# Editing a minibinder against an AlpA family regulator

The target is an AlpA family transcriptional regulator from Lactobacillaceae.

Target sequence: MELKTKIELPKEVTNAIKEAVIQAFQDAKNNTREKDFPLYMSKKQTCEYLGIANRTLNEWIETGNIPYKHIGKTYRFNRNDLDKFMATK

Starting binder: SRRILRRFKRAARRMLRRMRAKGFNEYAVRSYRIALEKIVPKLFGMYRAGMRRELIQLLRELIEKYEAEGDAFARLKAEFLRNVLRAVQ

In silico complex, binder last:
């Protein structure tokens, strides 16, 4: 006796997907409220900011033209330079 | 069809490019990329399940919602959804 739970209830599926789309966009809106990223970011902050893995960032440092500064043993990445770099990539 | 999925993905990439052109930083762009990566499979899943009519109705309802909100983000969301709608009509 499983008549009500079959895929013959498209309105329930449609409403669930509608709510999921609305929620996904709302979550993105909430996440775009700027986190306090400093103007000059560390490697770790840069990976978080761009949504990339450490390995990818290291590859871009070595082979890409990603803008950075090297002070002693530390890397610094200007947030505005990164935005420009990503827009032209 | 795989052509339909490619058109959905192209619509999503266009939305992200339009965000960059409007001056959104990469943290905002990445947040919306994450949302679109959740949304596209759900919409395509409706198409694959034979729910084309329901998908069209859902897309029209969401487009109306975001056009009524009227802000710059809402217009970008509506544009994405219109491109998806165009692909399935």
């Amino acid at each position: 006796m499983e008549l009500k739970t079959k895929i013959e209830l498209p309105k329930e599926v449609t409403n669930a997907i509608k709510e999921a789309v609305i929620q996904a966009f709302q979550d993105a809106k909430n996440n775009t409220r700027e986190k306090d990223f400093p103007l000059y970011m560390s490697k770790k902050q840069t990976c978080e900011y761009l949504g990339i893995a450490n390995r990818t960032l290291n590859e871009w440092i070595e082979t890409g033209n990603i803008p950075y500064k090297h002070i002693g043993k530390t890397y610094r990445f200007n947030r505005n330079d990164l935005d420009k770099f990503m827009a032209t990539k | 069809s795989r052509r339909i999925l490619r058109r959905f993905k192209r619509a999503a990439r266009r939305m992200l490019r339009r965000m960059r052109a409007k001056g959104f930083n990469e943290y905002a762009v990445r947040s919306y990329r994450i949302a679109l990566e959740k949304i596209v499979p759900k919409l395509f899943g409706m198409y694959r399940a034979g729910m084309r009519r329901e998908l069209i109705q859902l897309l029209r309802e969401l487009i109306e919602k975001y056009e009524a909100e009227g802000d710059a983000f809402a217009r970008l969301k509506a544009e994405f959804l219109r491109n998806v709608l165009r692909a399935v009509q």

Every structure and outcome here is a computed prediction, not a measurement.

## Step 1: Ala28Ser + Phe80Leu

Predicted binding after Ala28Ser + Phe80Leu: about unchanged from the template, meaning the best design so far, here the starting binder. Serine rests against target Thr32 just as alanine does. The smaller leucine on binder helix 4 only grazes target Phe25, where phenylalanine makes fuller contact. Neither edit is kept.

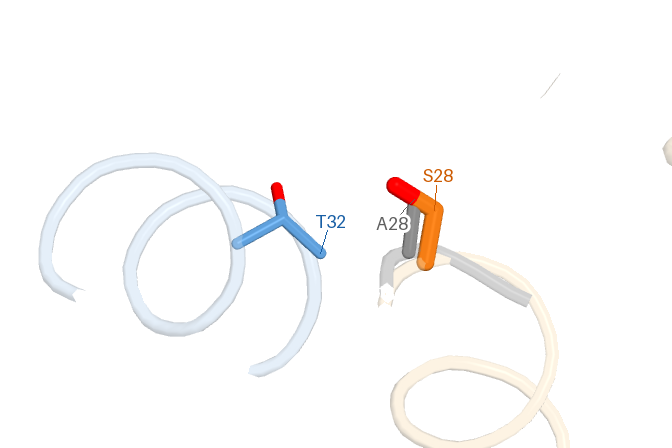
Ala28Ser beside target Thr32, with the old side chain gray, the new one orange and the target residue blue. These views use one predicted model apiece and draw its polar contacts as dashes; the text goes by what most predictions agree on, which may be fewer bonds.

## Step 2: Lys77Leu

Modeling suggests that with Lys77Leu the binder retains its affinity. Either side chain reaches target Phe25 from helix 4. Binder Ala35 also picks up that ring, and binder Asp71 forms a salt bridge with target Lys29. Possibly offsetting this, binder Met15 and Leu62 let go of target Phe25 and Lys18, respectively. The template stays.

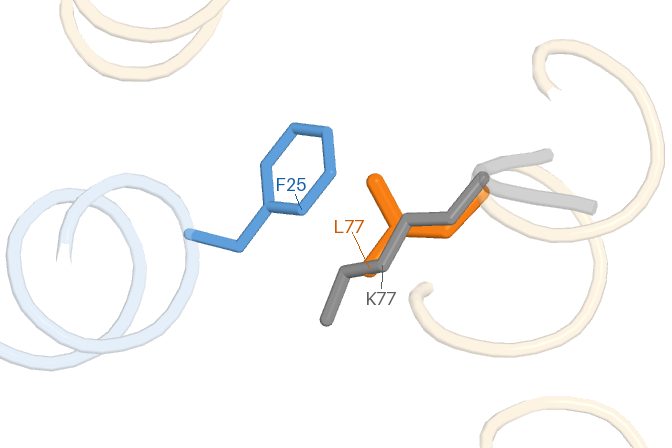
Lys77Leu with target Phe25.

## Step 3: Ala28Tyr

Under Ala28Tyr, predicted binding is essentially unaffected. This helix 2 position accommodates the much larger ring, but its partner is still just target Thr32, while binder Tyr32 loses touch with target Lys29. Extra bulk seems to buy nothing here, and alanine stays.

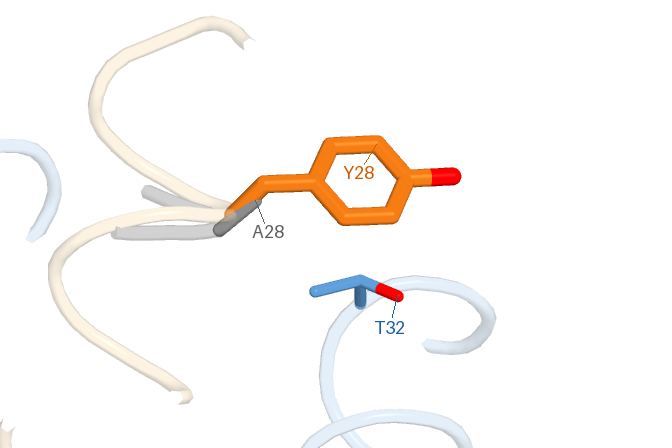
Ala28Tyr with target Thr32.

## Step 4: Glu61Asn

So here's the deal with Glu61Asn: it is predicted to bind about the same. The glutamate on helix 3 forms a salt bridge with target Lys18, whereas neutral asparagine finds no lasting partner. Salt bridges compete with water, which may be why this one appears dispensable. The edit is dropped.

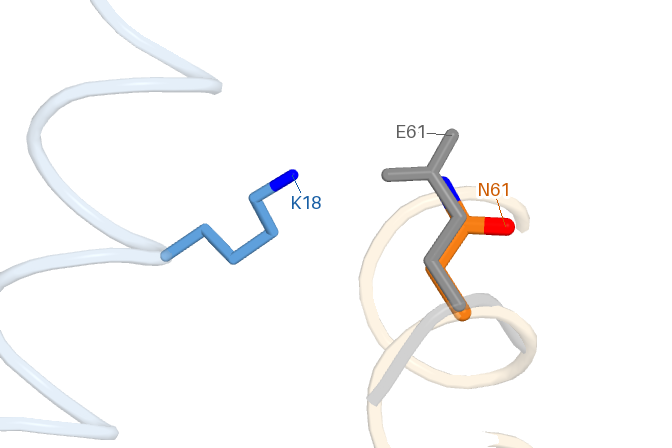
Glu61Asn with target Lys18.

## Step 5: Lys77Ile

Lys77Ile leaves the binder's modeled hold on the target about as it was. Like leucine, isoleucine keeps the contact with target Phe25, and binder Asp71 pairs with target Lys29. Binder Met15 and Leu62 lose the same contacts as in step 2. Lysine's hydrocarbon stem may already supply what the ring needs, and it stays.

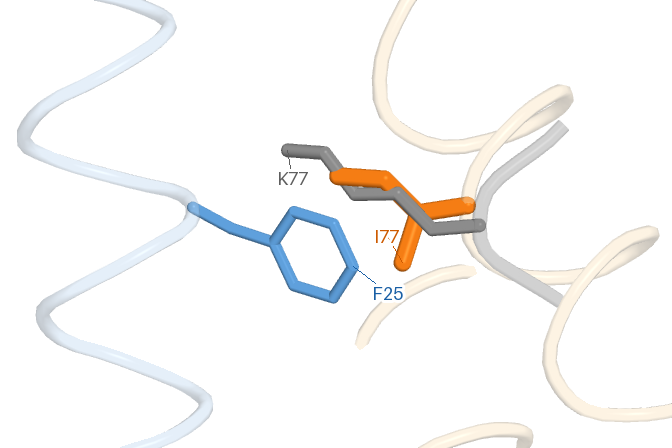
Lys77Ile with target Phe25.

## Step 6: Met51Ser + Tyr66Ile

Computed binding after Met51Ser + Tyr66Ile: about unchanged. Binder loop position 51 trades target Pro10 and Val13 for Leu9, which binder Met46 now touches too. Isoleucine on helix 3 preserves tyrosine's contact with target Phe25. Binder Glu54 meets target Glu8, bringing like charges together. The reshuffle yields no net gain and is not kept.

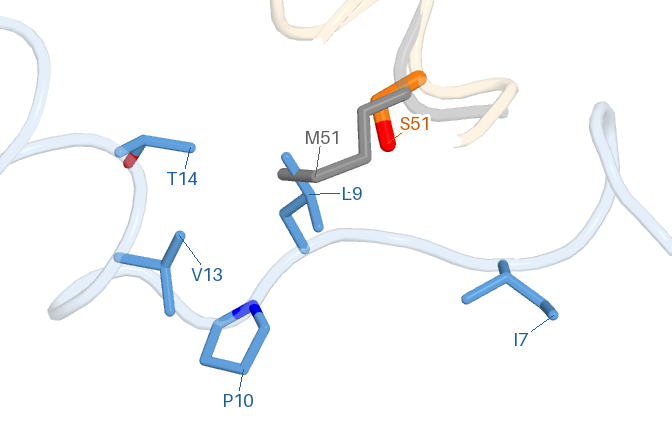
Met51Ser with target Ile7, Leu9, Pro10, Val13 and Thr14.

## Step 7: Glu26Arg + Leu43Met

Modeling suggests that affinity holds steady with Glu26Arg + Leu43Met. On helix 2, binder Glu26 lies against target Tyr49, Leu50, Asp83 and Met86, with a backbone hydrogen bond to Asp83; arginine keeps none of this. Methionine loses leucine's faint contact with target Ile17 and Val21.

Binder Arg20, Tyr27 and Arg30 also lose their links to target Ala87, Lys35 and Glu48, respectively. The contacts don't explain why so much loss costs so little. The template stands.

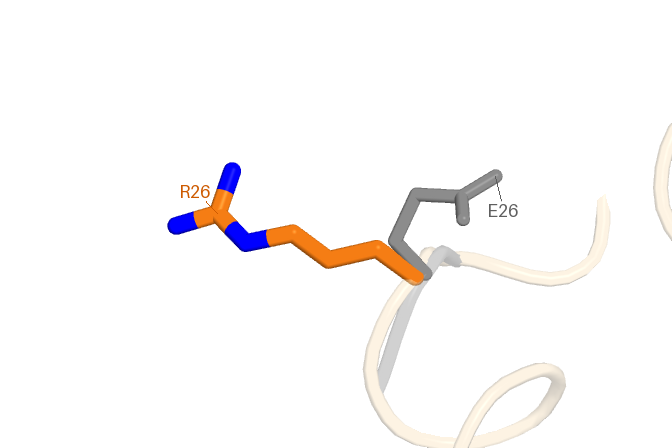
Glu26Arg, with the old binder laid onto the new pose and no target residue close enough to draw.

## Step 8: Leu36Ala + Leu62Phe

Under Leu36Ala + Leu62Phe, expected binding is much the same. Alanine on helix 2 no longer reaches target Phe25, while phenylalanine on helix 3 covers the same target residues as leucine: Lys18, Val21 and Ile22. Binder Ala35 gains target Phe25 and binder Lys38 gains target Ala24, but binder Lys65 leaves target Ile22. Neighbors may be compensating for the trimmed side chain. Neither edit carries forward.

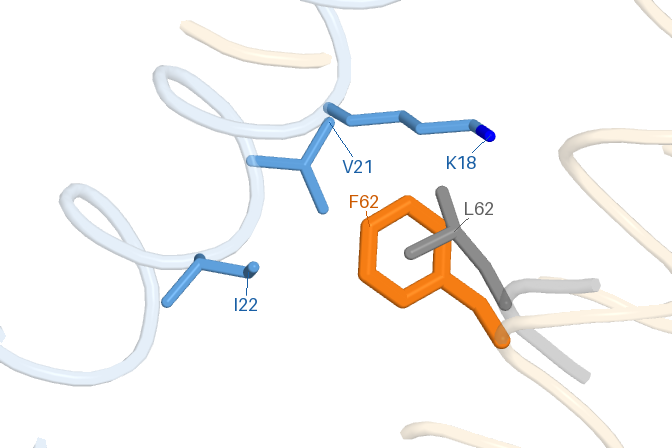
Leu62Phe with target Lys18, Val21 and Ile22.

## Step 9: Phe80Tyr

Here's the deal with Phe80Tyr: in the model, it binds about as well as the template. With the added hydroxyl, the ring only skims target Phe25. Together with step 1, this suggests that close contact from binder position 80 is optional. Phenylalanine stays.

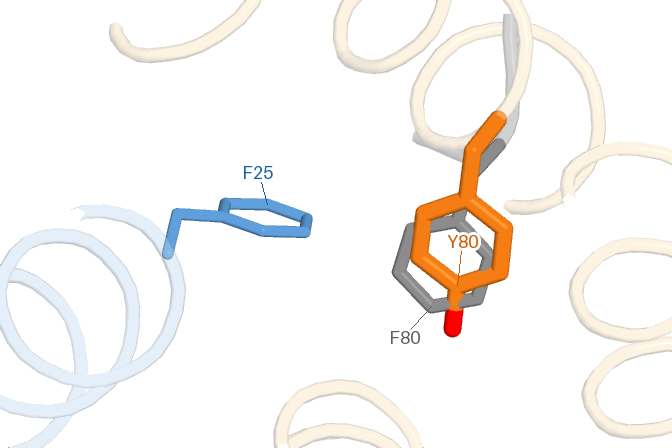
Phe80Tyr with target Phe25.

## Step 10: Glu26Tyr + Ile34Arg

Glu26Tyr + Ile34Arg leaves the binder's predicted hold tighter than the template's. Tyrosine sits against target Tyr49, Leu50 and Met86, keeps the backbone hydrogen bond to target Asp83 and adds one to Tyr49. Binder Tyr27 gains target Asn31, while binder Arg20 loses target Ala87.

An aromatic ring plausibly suits this largely hydrophobic patch better than a carboxylate next to an aspartate. Binder position 34 has no stable target contact before or after, but neither edit is tested alone, so the credit belongs to the pair. This becomes the template.

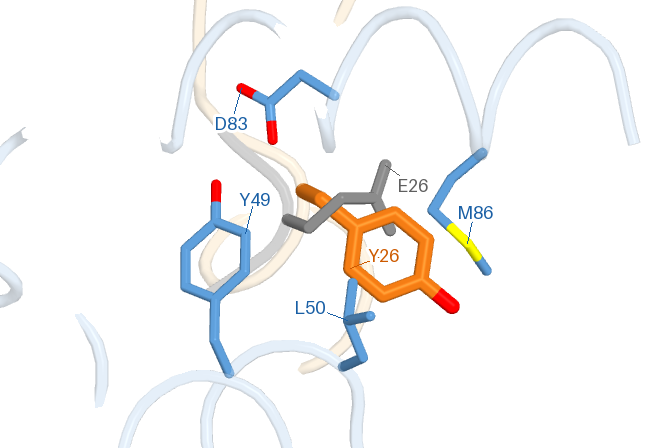
Glu26Tyr with target Tyr49, Leu50, Asp83 and Met86.

## Step 11: Tyr32Asp + Phe80Tyr

Predicted binding after Tyr32Asp + Phe80Tyr: sharply reduced. Binder Tyr32 on helix 2 spans target Phe25, Ala28 and Lys29, whereas aspartate merely brushes Phe25 and Ala28. Binder position 80 loses target Phe25, though binder Ala35 gains it. Further along, binder Tyr26 loses its backbone hydrogen bonds and binder Tyr27 leaves target Lys35.

Since Phe80Tyr alone is tolerated on the earlier template, the likelier cause is a short, charged side chain replacing a broad ring at position 32. Both edits are dropped.

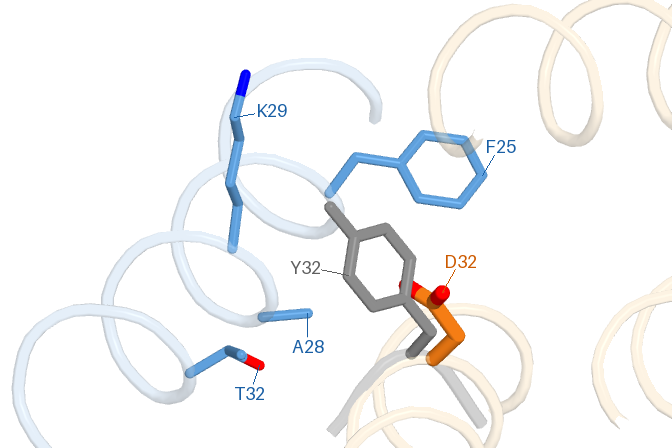
Tyr32Asp with target Phe25, Ala28, Lys29 and Thr32.

## Step 12: Lys77Leu

Modeling suggests that with Lys77Leu, now made on the step 10 template, the binder keeps its affinity. Leucine takes over lysine's contact with target Phe25, and binder Ala35 again reaches that ring. The charge at binder position 77 seems to matter little in either background. The edit is not kept.

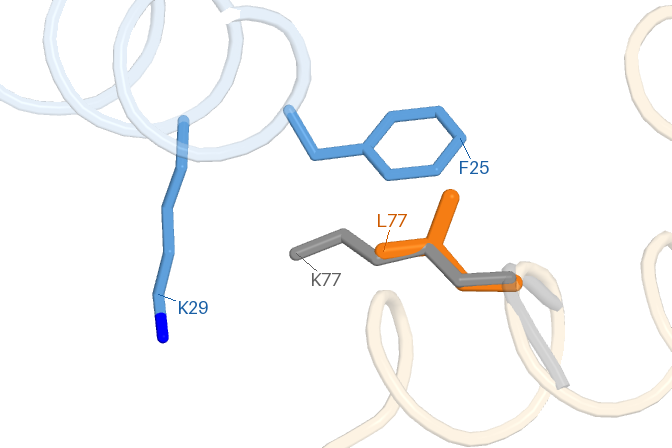
Lys77Leu with target Phe25 and Lys29.

## Step 13: Ser31Met

Under Ser31Met, predicted binding is better. Serine on helix 2 touches only target Ala28; methionine keeps that contact and extends to target Asn31, which binder Tyr27 gives up. A long, flexible, nonpolar side chain probably covers this stretch of target helix more fully than a small polar one. As a lone edit, it earns the credit and joins the template.

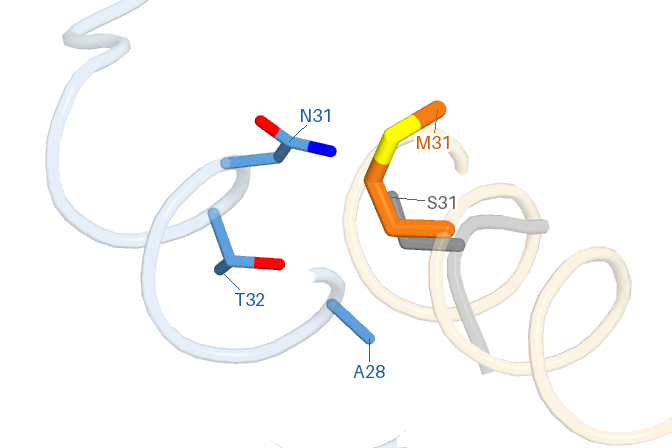
Ser31Met with target Ala28, Asn31 and Thr32.

## Step 14: Ala35Asp

So here's the deal with Ala35Asp: it is predicted to bind far worse. Alanine on helix 2 sits against target Ala24, and aspartate touches target Phe25 as well. Meanwhile, binder Met15 loses Phe25, binder Met31 loses target Ala28, and binder Arg30 loses its hydrogen bond to the backbone of target Tyr49. Pressing a carboxylate onto a nonpolar surface likely strips away its water and unsettles nearby packing. Alanine stays.

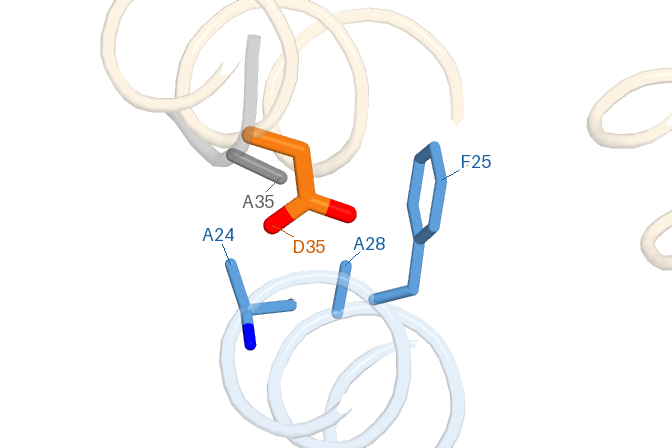
Ala35Asp with target Ala24, Phe25 and Ala28.

## Step 15: Arg30Phe + Ile39Lys

Arg30Phe + Ile39Lys leaves the computed hold much looser. The variant cannot be placed reliably on the target, so only the old contacts offer clues. Binder Arg30 hydrogen-bonds to the backbone of target Glu48 and Tyr49 and lies along Leu50 and Gly51. Binder Ile39 nestles among target Val21, Ala24 and Phe25.

Phenylalanine's side chain cannot donate such bonds, and lysine would bring charge into a greasy patch. Either or both could be responsible, and neither is kept.

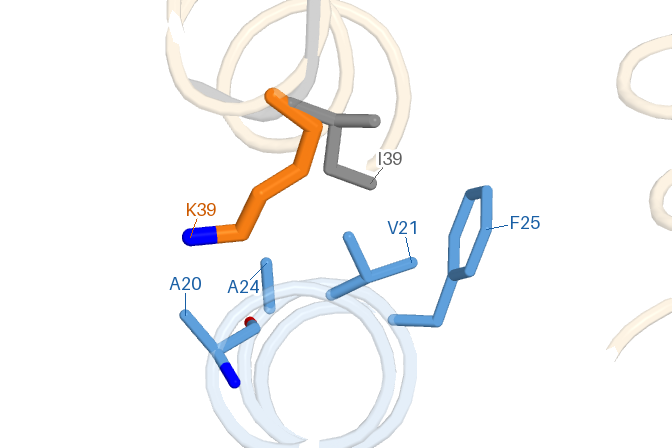
Ile39Lys with target Ala20, Val21, Ala24 and Phe25, the variant laid onto the earlier design's pose.

## Step 16: Lys42Leu

Expected binding after Lys42Leu: about unchanged. Lysine on helix 2 leans on target Ala20, while the shorter leucine scarcely reaches target Ile17 and Ala20. Added hydrophobicity probably offers little without a close fit. The template stays.

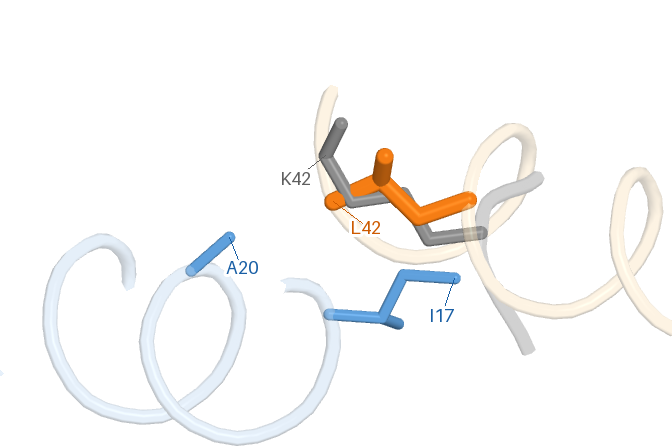
Lys42Leu with target Ile17 and Ala20.

## Step 17: Met46Ala + Glu54Phe

Modeling suggests that the binder retains its affinity with Met46Ala + Glu54Phe. Alanine on helix 2 gives up most of methionine's contact with target Ile17. On helix 3, glutamate only grazes target Pro10 and Thr14; phenylalanine settles onto Thr14, but binder Leu58 loses it. This looks like an even trade, and neither edit is kept.

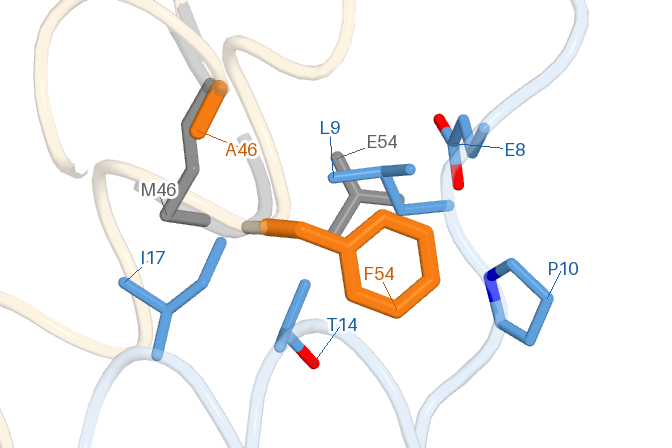
Glu54Phe and Met46Ala with target Glu8, Leu9, Pro10, Thr14 and Ile17.

## The best design

The step 13 template is the best overall. It carries Glu26Tyr + Ser31Met + Ile34Arg, all on helix 2, and is predicted to bind far better than the starting binder, with a confidently modeled interface.

Final binder: SRRILRRFKRAARRMLRRMRAKGFNYYAVRMYRRALEKIVPKLFGMYRAGMRRELIQLLRELIEKYEAEGDAFARLKAEFLRNVLRAVQ

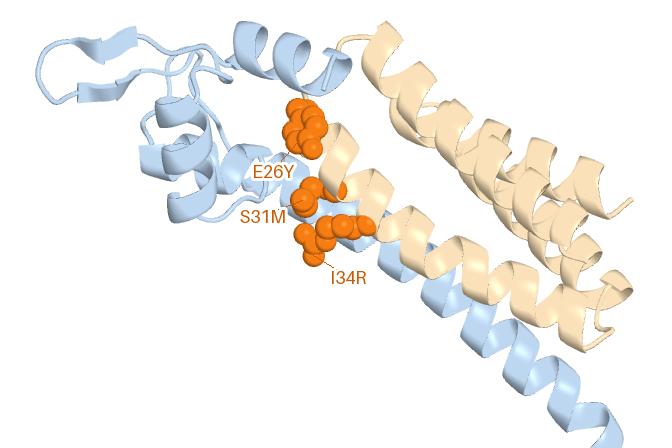
The whole final complex, with the target pale blue, the binder pale orange and the side chains that differ from the start as orange spheres.

## What this target wants from a binder

The predictions favor a largely nonpolar face on binder helix 2, laid against target Val21, Ala24, Phe25 and Ala28. On the binder, that means a long nonpolar methionine at 31, an aromatic tyrosine at 32, a small alanine at 35 and a branched, hydrophobic isoleucine at 39. At the patch around target Tyr49, Leu50 and Met86, they favor binder Tyr26, with Arg30 bonding to the target backbone. Tyr26 comes paired with binder Arg34, whose own contribution is unknown. Of these positions, only 31 and 35 are tested by single edits.

Binder helices 3 and 4 add contacts but appear more forgiving. The edits tried at 54, 61, 62, 66, 77 and 80 hardly move predicted binding, and the same goes for those at 28, 36, 42, 43, 46 and 51 elsewhere on the binder.

The main thing to avoid is new charge facing target Ala24 and Phe25. Every large predicted loss includes a charged residue at binder position 32, 35 or 39, so the predictions favor keeping that strip uncharged and closely fitted.